Designing a minibinder for a transcriptional regulator

How do you cover a protein surface where charged and greasy groups sit side by side? Our target, a transcriptional regulator, presents helices that mix arginine and histidine with proline, leucine and methionine, and next to them a stretch of strands. Covering any of these groups displaces water, and the cost depends on what takes its place.

Here is the target: MPEAPPPAPTGDELLKVLSALGNPHRMRIVAALMESRNYVSALARLIGMGRPLLHMHLQRLEAAGLVAGTLEVAEDGKTVKYFDVTPFFYELTPRVVAQAAATITDTTETDRTAGRSAKEEAK

And here is our starting binder, 88 residues long: MSERVKKFIERLKKEGKKKGLSVDRIVVEFIYDDDAYAVQFPLNNEGDPEKVVVVYLYKDGTVEVYNGFIEKFKEYKSEEEMIKDFFN

Every structure and outcome you will meet is computed, and none is measured. We compare each variant with the baseline, meaning the best design up to that point.

1. We begin with Tyr56→Phe, on the binder's third strand, where the tyrosine lies against target Arg51, Pro52 and His55. Predicted affinity increases sharply, and this becomes the baseline. Phenylalanine keeps the same neighbours, while binder Asp33 gains a hydrogen bond to the backbone of target Val40. The patch probably suits an aromatic ring with no hydroxyl to accommodate.

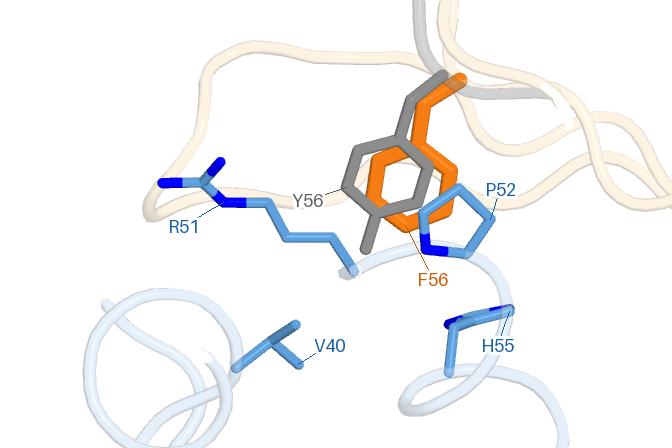
Tyr56→Phe beside target Val40, Arg51, Pro52 and His55, with the old side chain gray, the new one orange and target residues blue. Dashes in these pictures mark polar contacts in a single prediction; a bond that most other predictions lack is treated as absent in the text.

2. On the fourth strand, Glu64→Trp replaces a side chain that rests on target Pro52. The variant ranks far lower, so glutamate stays. Tryptophan still reaches the proline, but the binder shifts: its Asp33 loses a hydrogen bond to target Ser41, and its Asp34 no longer nestles against target Arg51. Added bulk, lost charge or both may be responsible.

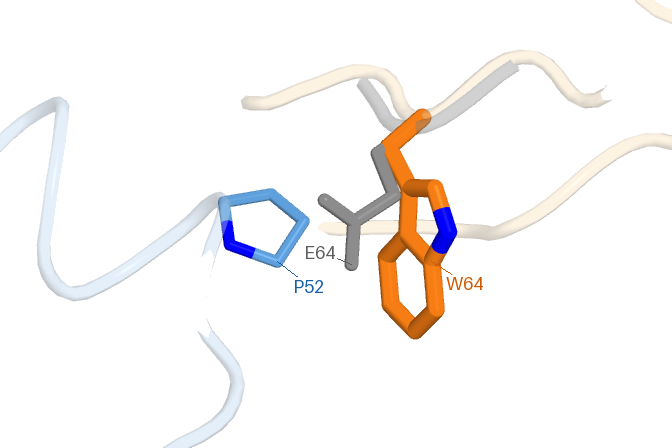
Glu64→Trp near target Pro52, with the old binder overlaid on the new pose.

3. Now take Tyr32→Ile/Tyr66→Phe. Binder Tyr32, in a loop, touches target Leu71 and Thr79, while binder Tyr66, on the fourth strand, meets target Leu53. Predicted binding is weaker, and we keep neither swap. Isoleucine retains only target Thr79, and phenylalanine touches target Pro52 and Leu53. The shorter reach of isoleucine could explain the loss, but we cannot separate the swaps.

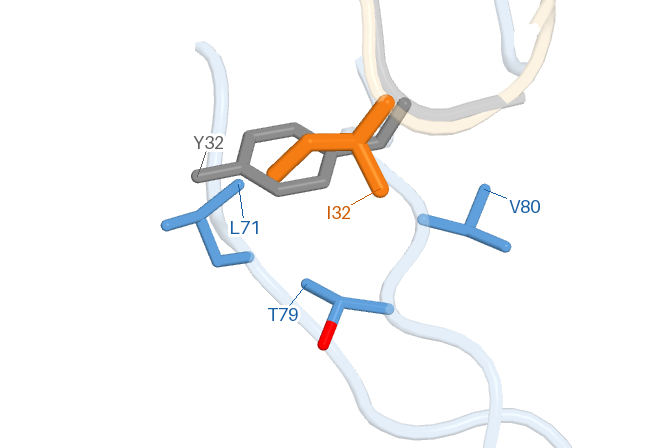
Tyr32→Ile with target Leu71, Thr79 and Val80.

4. Phe56→Gln puts a flexible amide where the ring covers target Arg51, Pro52 and His55. Predicted affinity decreases steeply, and phenylalanine stays. Glutamine touches only the proline, and binder Glu50 loses its salt bridge to target Arg60. This suggests that a broad, flat face is needed to span the patch.

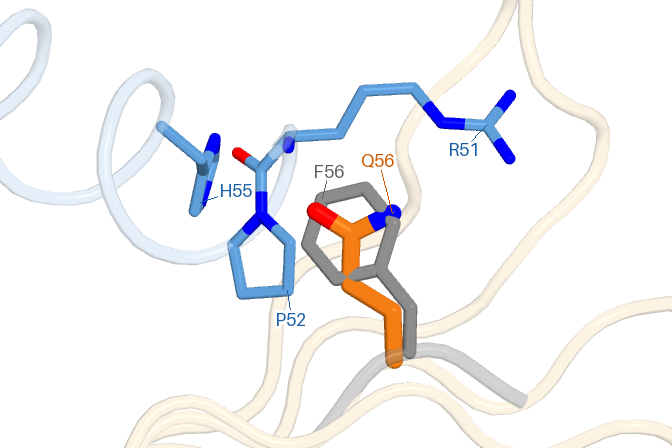
Phe56→Gln facing target Arg51, Pro52 and His55.

5. Glu29→Asp shortens an acid on the first strand that leans on target His55 and pairs with target Lys81. This variant ranks higher and becomes the baseline. Aspartate gives up the salt bridge and hydrogen-bonds to the histidine, while binder Ile31 settles against target Val40. The shorter side chain may let this strand fit more snugly.

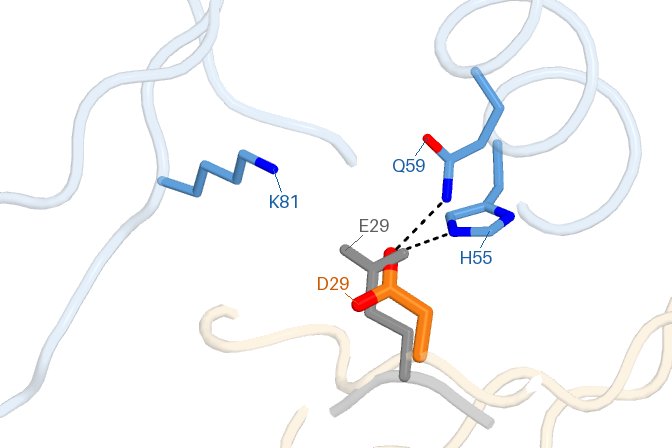
Glu29→Asp among target His55, Gln59 and Lys81.

6. With Glu64→Gly, we remove the side chain that lies on target Pro52. Predicted binding is much weaker, so the baseline stands. Glycine makes no lasting contact, and the binder moves, losing hydrogen bonds from its Asp29 to target His55 and from its Asp33 to target Ser41. Besides removing contact and charge, glycine may loosen the strand.

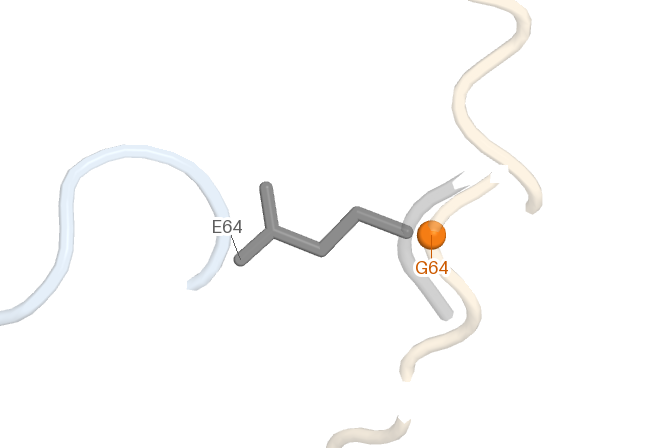
Glu64→Gly, with the old binder overlaid on the new pose and no target residue near enough to draw.

7. Over on the fifth strand, Phe73→Thr replaces a ring that sits against target Gly50 and Leu53. The ranking is essentially unchanged, and we retain phenylalanine. Threonine has no consistent contact with the target, while binder Tyr66 picks up target Pro52. Apparently the ring's contacts can be spared, perhaps because the tyrosine compensates.

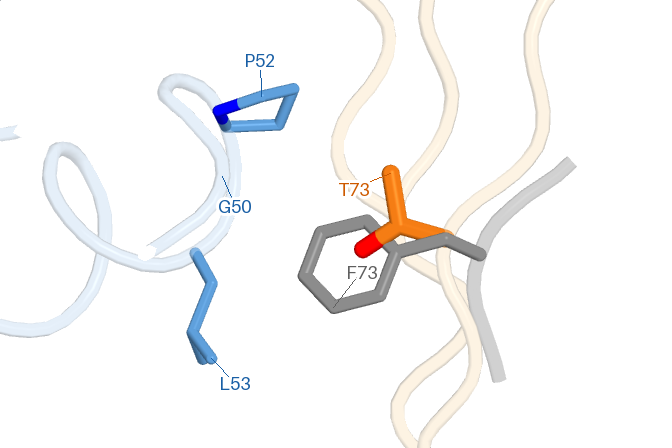
Phe73→Thr alongside target Gly50, Pro52 and Leu53.

8. Consider Asp34→Arg/Glu64→Phe. Binder Asp34, in a loop, lies along target Arg51 and forms a salt bridge with it, and binder Glu64 touches target Pro52. The pair ranks far lower and is dropped. The binder cannot be placed reliably, so we have no new contacts to read. Repulsion between arginines is plausible, but the swap at binder position 64 could be enough by itself.

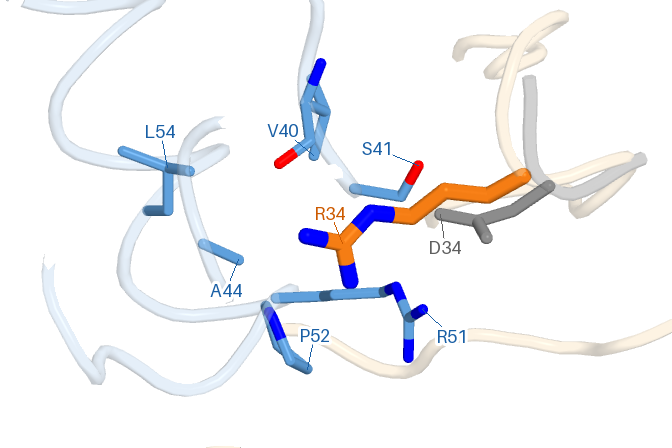
Asp34→Arg, with the variant overlaid on the earlier pose near target Val40, Ser41, Ala44, Arg51, Pro52 and Leu54.

9. Asp29→Gln exchanges the acid that hydrogen-bonds to target His55 for a longer, neutral amide. Predicted affinity decreases, and aspartate stays. Glutamine bonds to target His55 and Gln59, yet binder Ile31 loses touch with target Val40. Glutamate lacked that contact too, so a short side chain may matter more here than an added hydrogen bond.

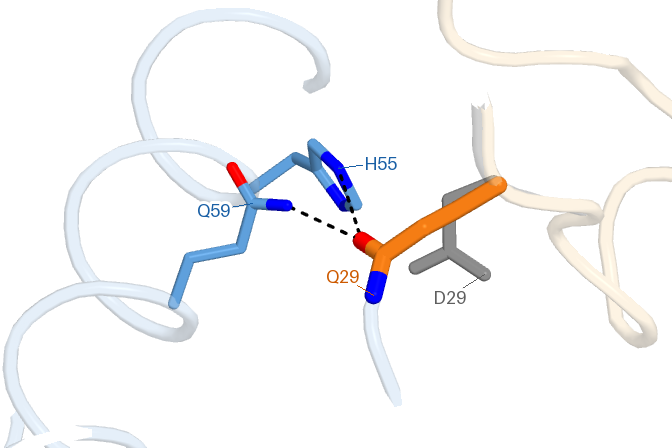
Asp29→Gln next to target His55 and Gln59.

10. In another binder loop, Glu50→Ile replaces the acid that forms salt bridges with target Arg26 and Arg60. We see a large decrease in predicted affinity and leave the swap behind. Isoleucine merely grazes target Asn23, Met56, His57 and Arg60. The likely problem is that a hydrocarbon offers those arginines no countercharge.

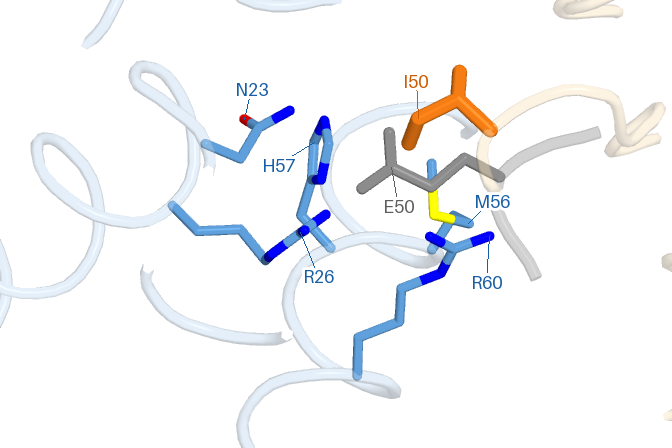
Glu50→Ile amid target Asn23, Arg26, Met56, His57 and Arg60.

11. Gly47→Lys/Glu50→Asp changes a loop glycine with no regular target partner and shortens the acid paired with target Arg26 and Arg60. Predicted binding is stronger, and both swaps enter the baseline. Aspartate preserves the salt bridges, while lysine finds no stable contact. A shorter acid may have less motion to lose on binding, but the contacts do not explain the gain, and neither swap can claim it alone.

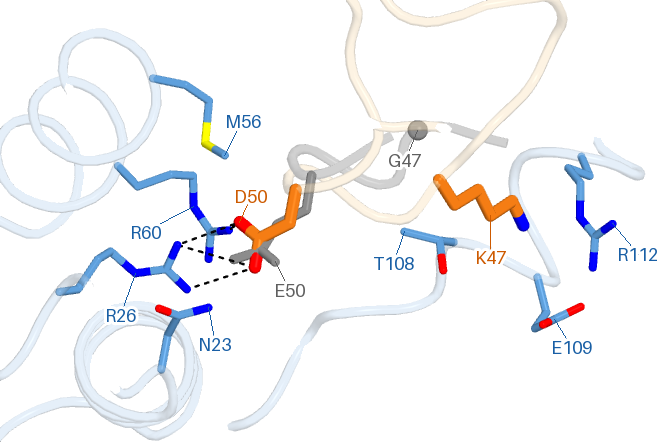
Gly47→Lys/Glu50→Asp with target Asn23, Arg26, Met56, Arg60, Thr108, Glu109 and Arg112.

12. Next is Asp33→Trp. This loop aspartate touches target Tyr39 and hydrogen-bonds to the backbone and side chain of target Ser41. The variant ranks much lower, so we keep aspartate. Tryptophan lies instead against target Leu71, Val80 and Lys81, and binder Asp29 loses its bond to target His55. New nonpolar contact seems a poor substitute for well-placed hydrogen bonds.

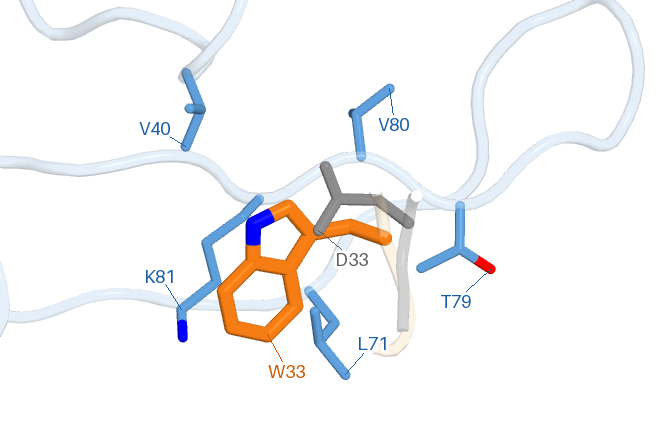
Asp33→Trp near target Val40, Leu71, Thr79, Val80 and Lys81, with the old binder overlaid on the new pose.

13. Lys59→Glu reverses the charge of a binder loop residue that has no persistent target contact. Predicted affinity stays about level, and the baseline keeps lysine. Glutamate finds no partner either. Binder Asp35 does gain a salt bridge to target Lys78, which reminds us that a new contact need not improve the ranking.

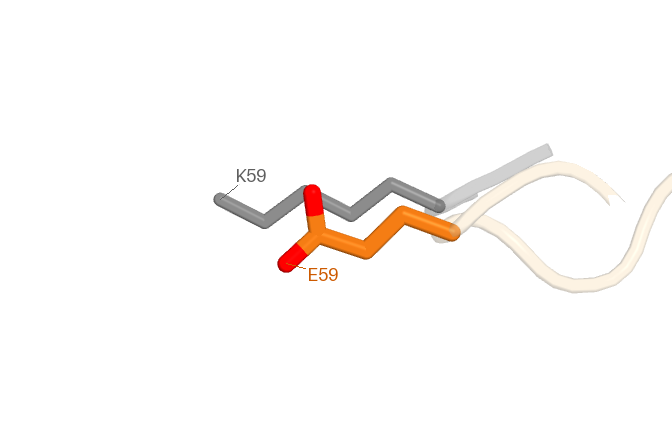
Lys59→Glu, with no target residue close enough to show.

14. Glu64→Arg also reverses a charge, this time against target Pro52. Predicted binding is far weaker, and glutamate remains. No dependable arrangement of the complex emerges. A positive charge may be unwelcome near target Arg51, and since the neutral replacements also fare badly, the acid itself probably contributes.

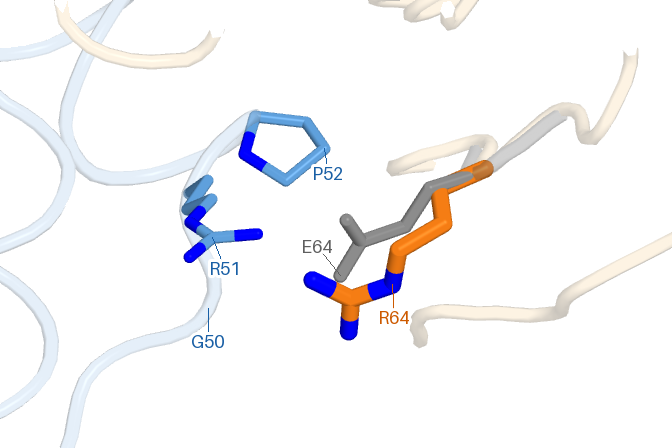
Glu64→Arg, with the variant overlaid on the earlier pose beside target Gly50, Arg51 and Pro52.

15. Lys47→Asp/Phe56→Tyr alters a loop residue without a steady partner and restores the hydroxyl to the ring on target Arg51, Pro52 and His55. This variant ranks lower, and neither swap is kept. Tyrosine holds those contacts and adds a hydrogen bond to the backbone of target Arg51, but binder Asp50 loses its salt bridge to target Arg60. That fits the earlier preference for phenylalanine, although the loop's charge reversal may also contribute.

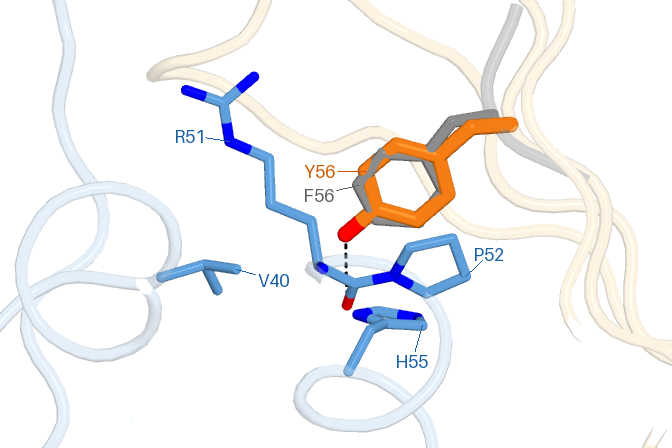
Phe56→Tyr beside target Val40, Arg51, Pro52 and His55.

16. Back on the fourth strand, Tyr66→Arg replaces the ring resting on target Leu53. Predicted affinity decreases greatly, so tyrosine stays. The binder changes position, and arginine only brushes target Pro52, Leu53 and Met56. A flexible, charged side chain is presumably a poor match for these nonpolar residues.

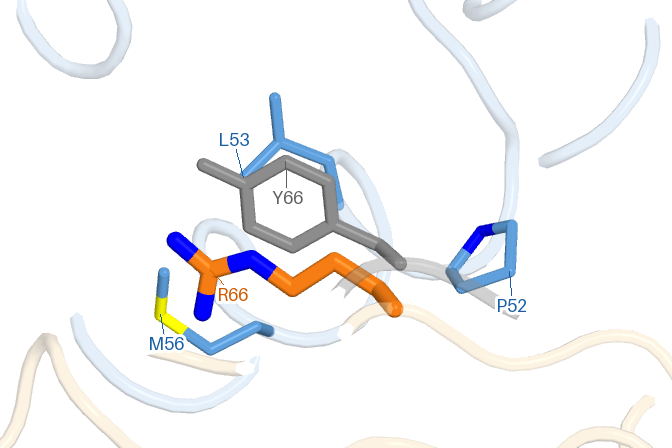
Tyr66→Arg facing target Pro52, Leu53 and Met56.

17. Phe73→Leu trades the ring against target Gly50 and Leu53 for a branched hydrocarbon. The variant ranks far lower and is set aside. Leucine makes no sustained contact, and the binder shifts, losing the bond between its Asp29 and target His55 and the contact between its Asp33 and target Tyr39. Threonine gives up the ring's contacts at no evident cost, so their loss does not explain this result.

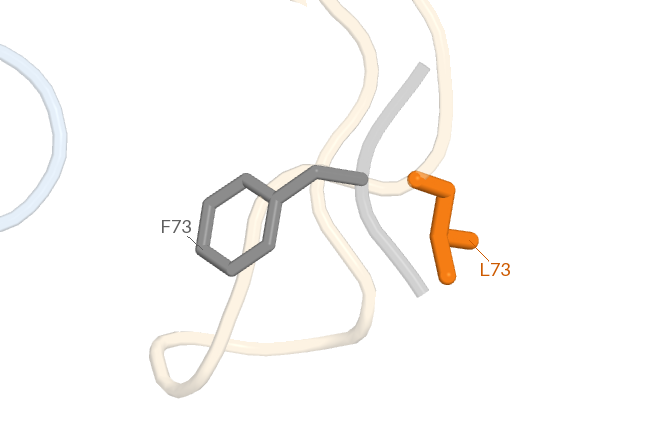
Phe73→Leu, with the old binder overlaid on the new pose and no target residue within drawing range.

18. Phe73→Asn puts a small amide in place of that same ring on target Gly50 and Leu53. Predicted binding is about the same, and the baseline is unchanged. As with threonine, direct contact fades while binder Tyr66 gains target Pro52. Small polar residues seem tolerated here, though why leucine differs remains unclear.

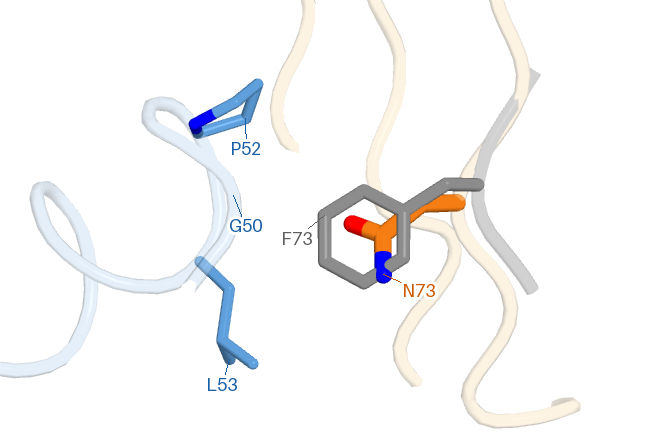
Asn in place of Phe73, with target Gly50, Pro52 and Leu53.

The best design overall carries Glu29→Asp/Gly47→Lys/Glu50→Asp/Tyr56→Phe. It ranks far higher than the start, and its interface is predicted with confidence.

Here is its sequence: MSERVKKFIERLKKEGKKKGLSVDRIVVDFIYDDDAYAVQFPLNNEKDPDKVVVVFLYKDGTVEVYNGFIEKFKEYKSEEEMIKDFFN

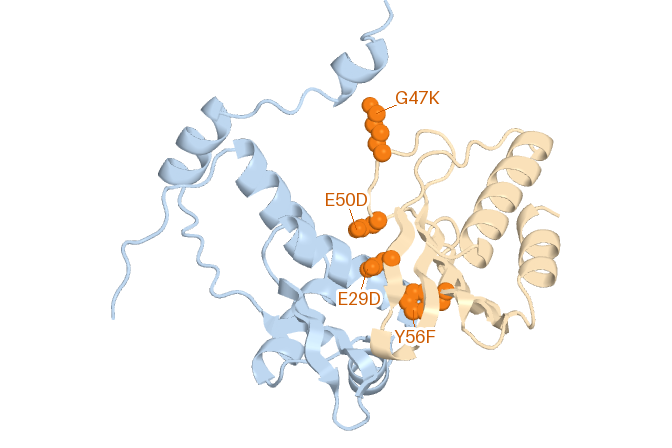
The whole final complex, with the target pale blue, the binder pale orange and side chains that differ from the start as orange spheres.

So what does this target want? At the centre, the predictions favor phenylalanine at binder position 56, spanning target Arg51, Pro52 and His55. Around it, binder Val54 covers target Pro52 and Met56, and binder Tyr66 covers target Leu53. They also favor keeping binder Glu64: its contact with target Pro52 looks modest, yet every variant that replaces it ranks far lower.

Around that centre, the predictions favor short acids: binder Asp29 for target His55, binder Asp33 for target Ser41, and binder Asp50 for target Arg26 and Arg60, though Asp50 is tested only alongside a swap at binder position 47. Binder Asp34 pairs with target Arg51 and binder Tyr32 lies on the target's strands, but no variant isolates either.

The predictions argue against removing those acids, putting arginine at binder position 64 or 66, or making position 56 more polar. There is more freedom at binder position 59, which accepts either charge, and at position 73, which accepts threonine or asparagine but disfavors leucine.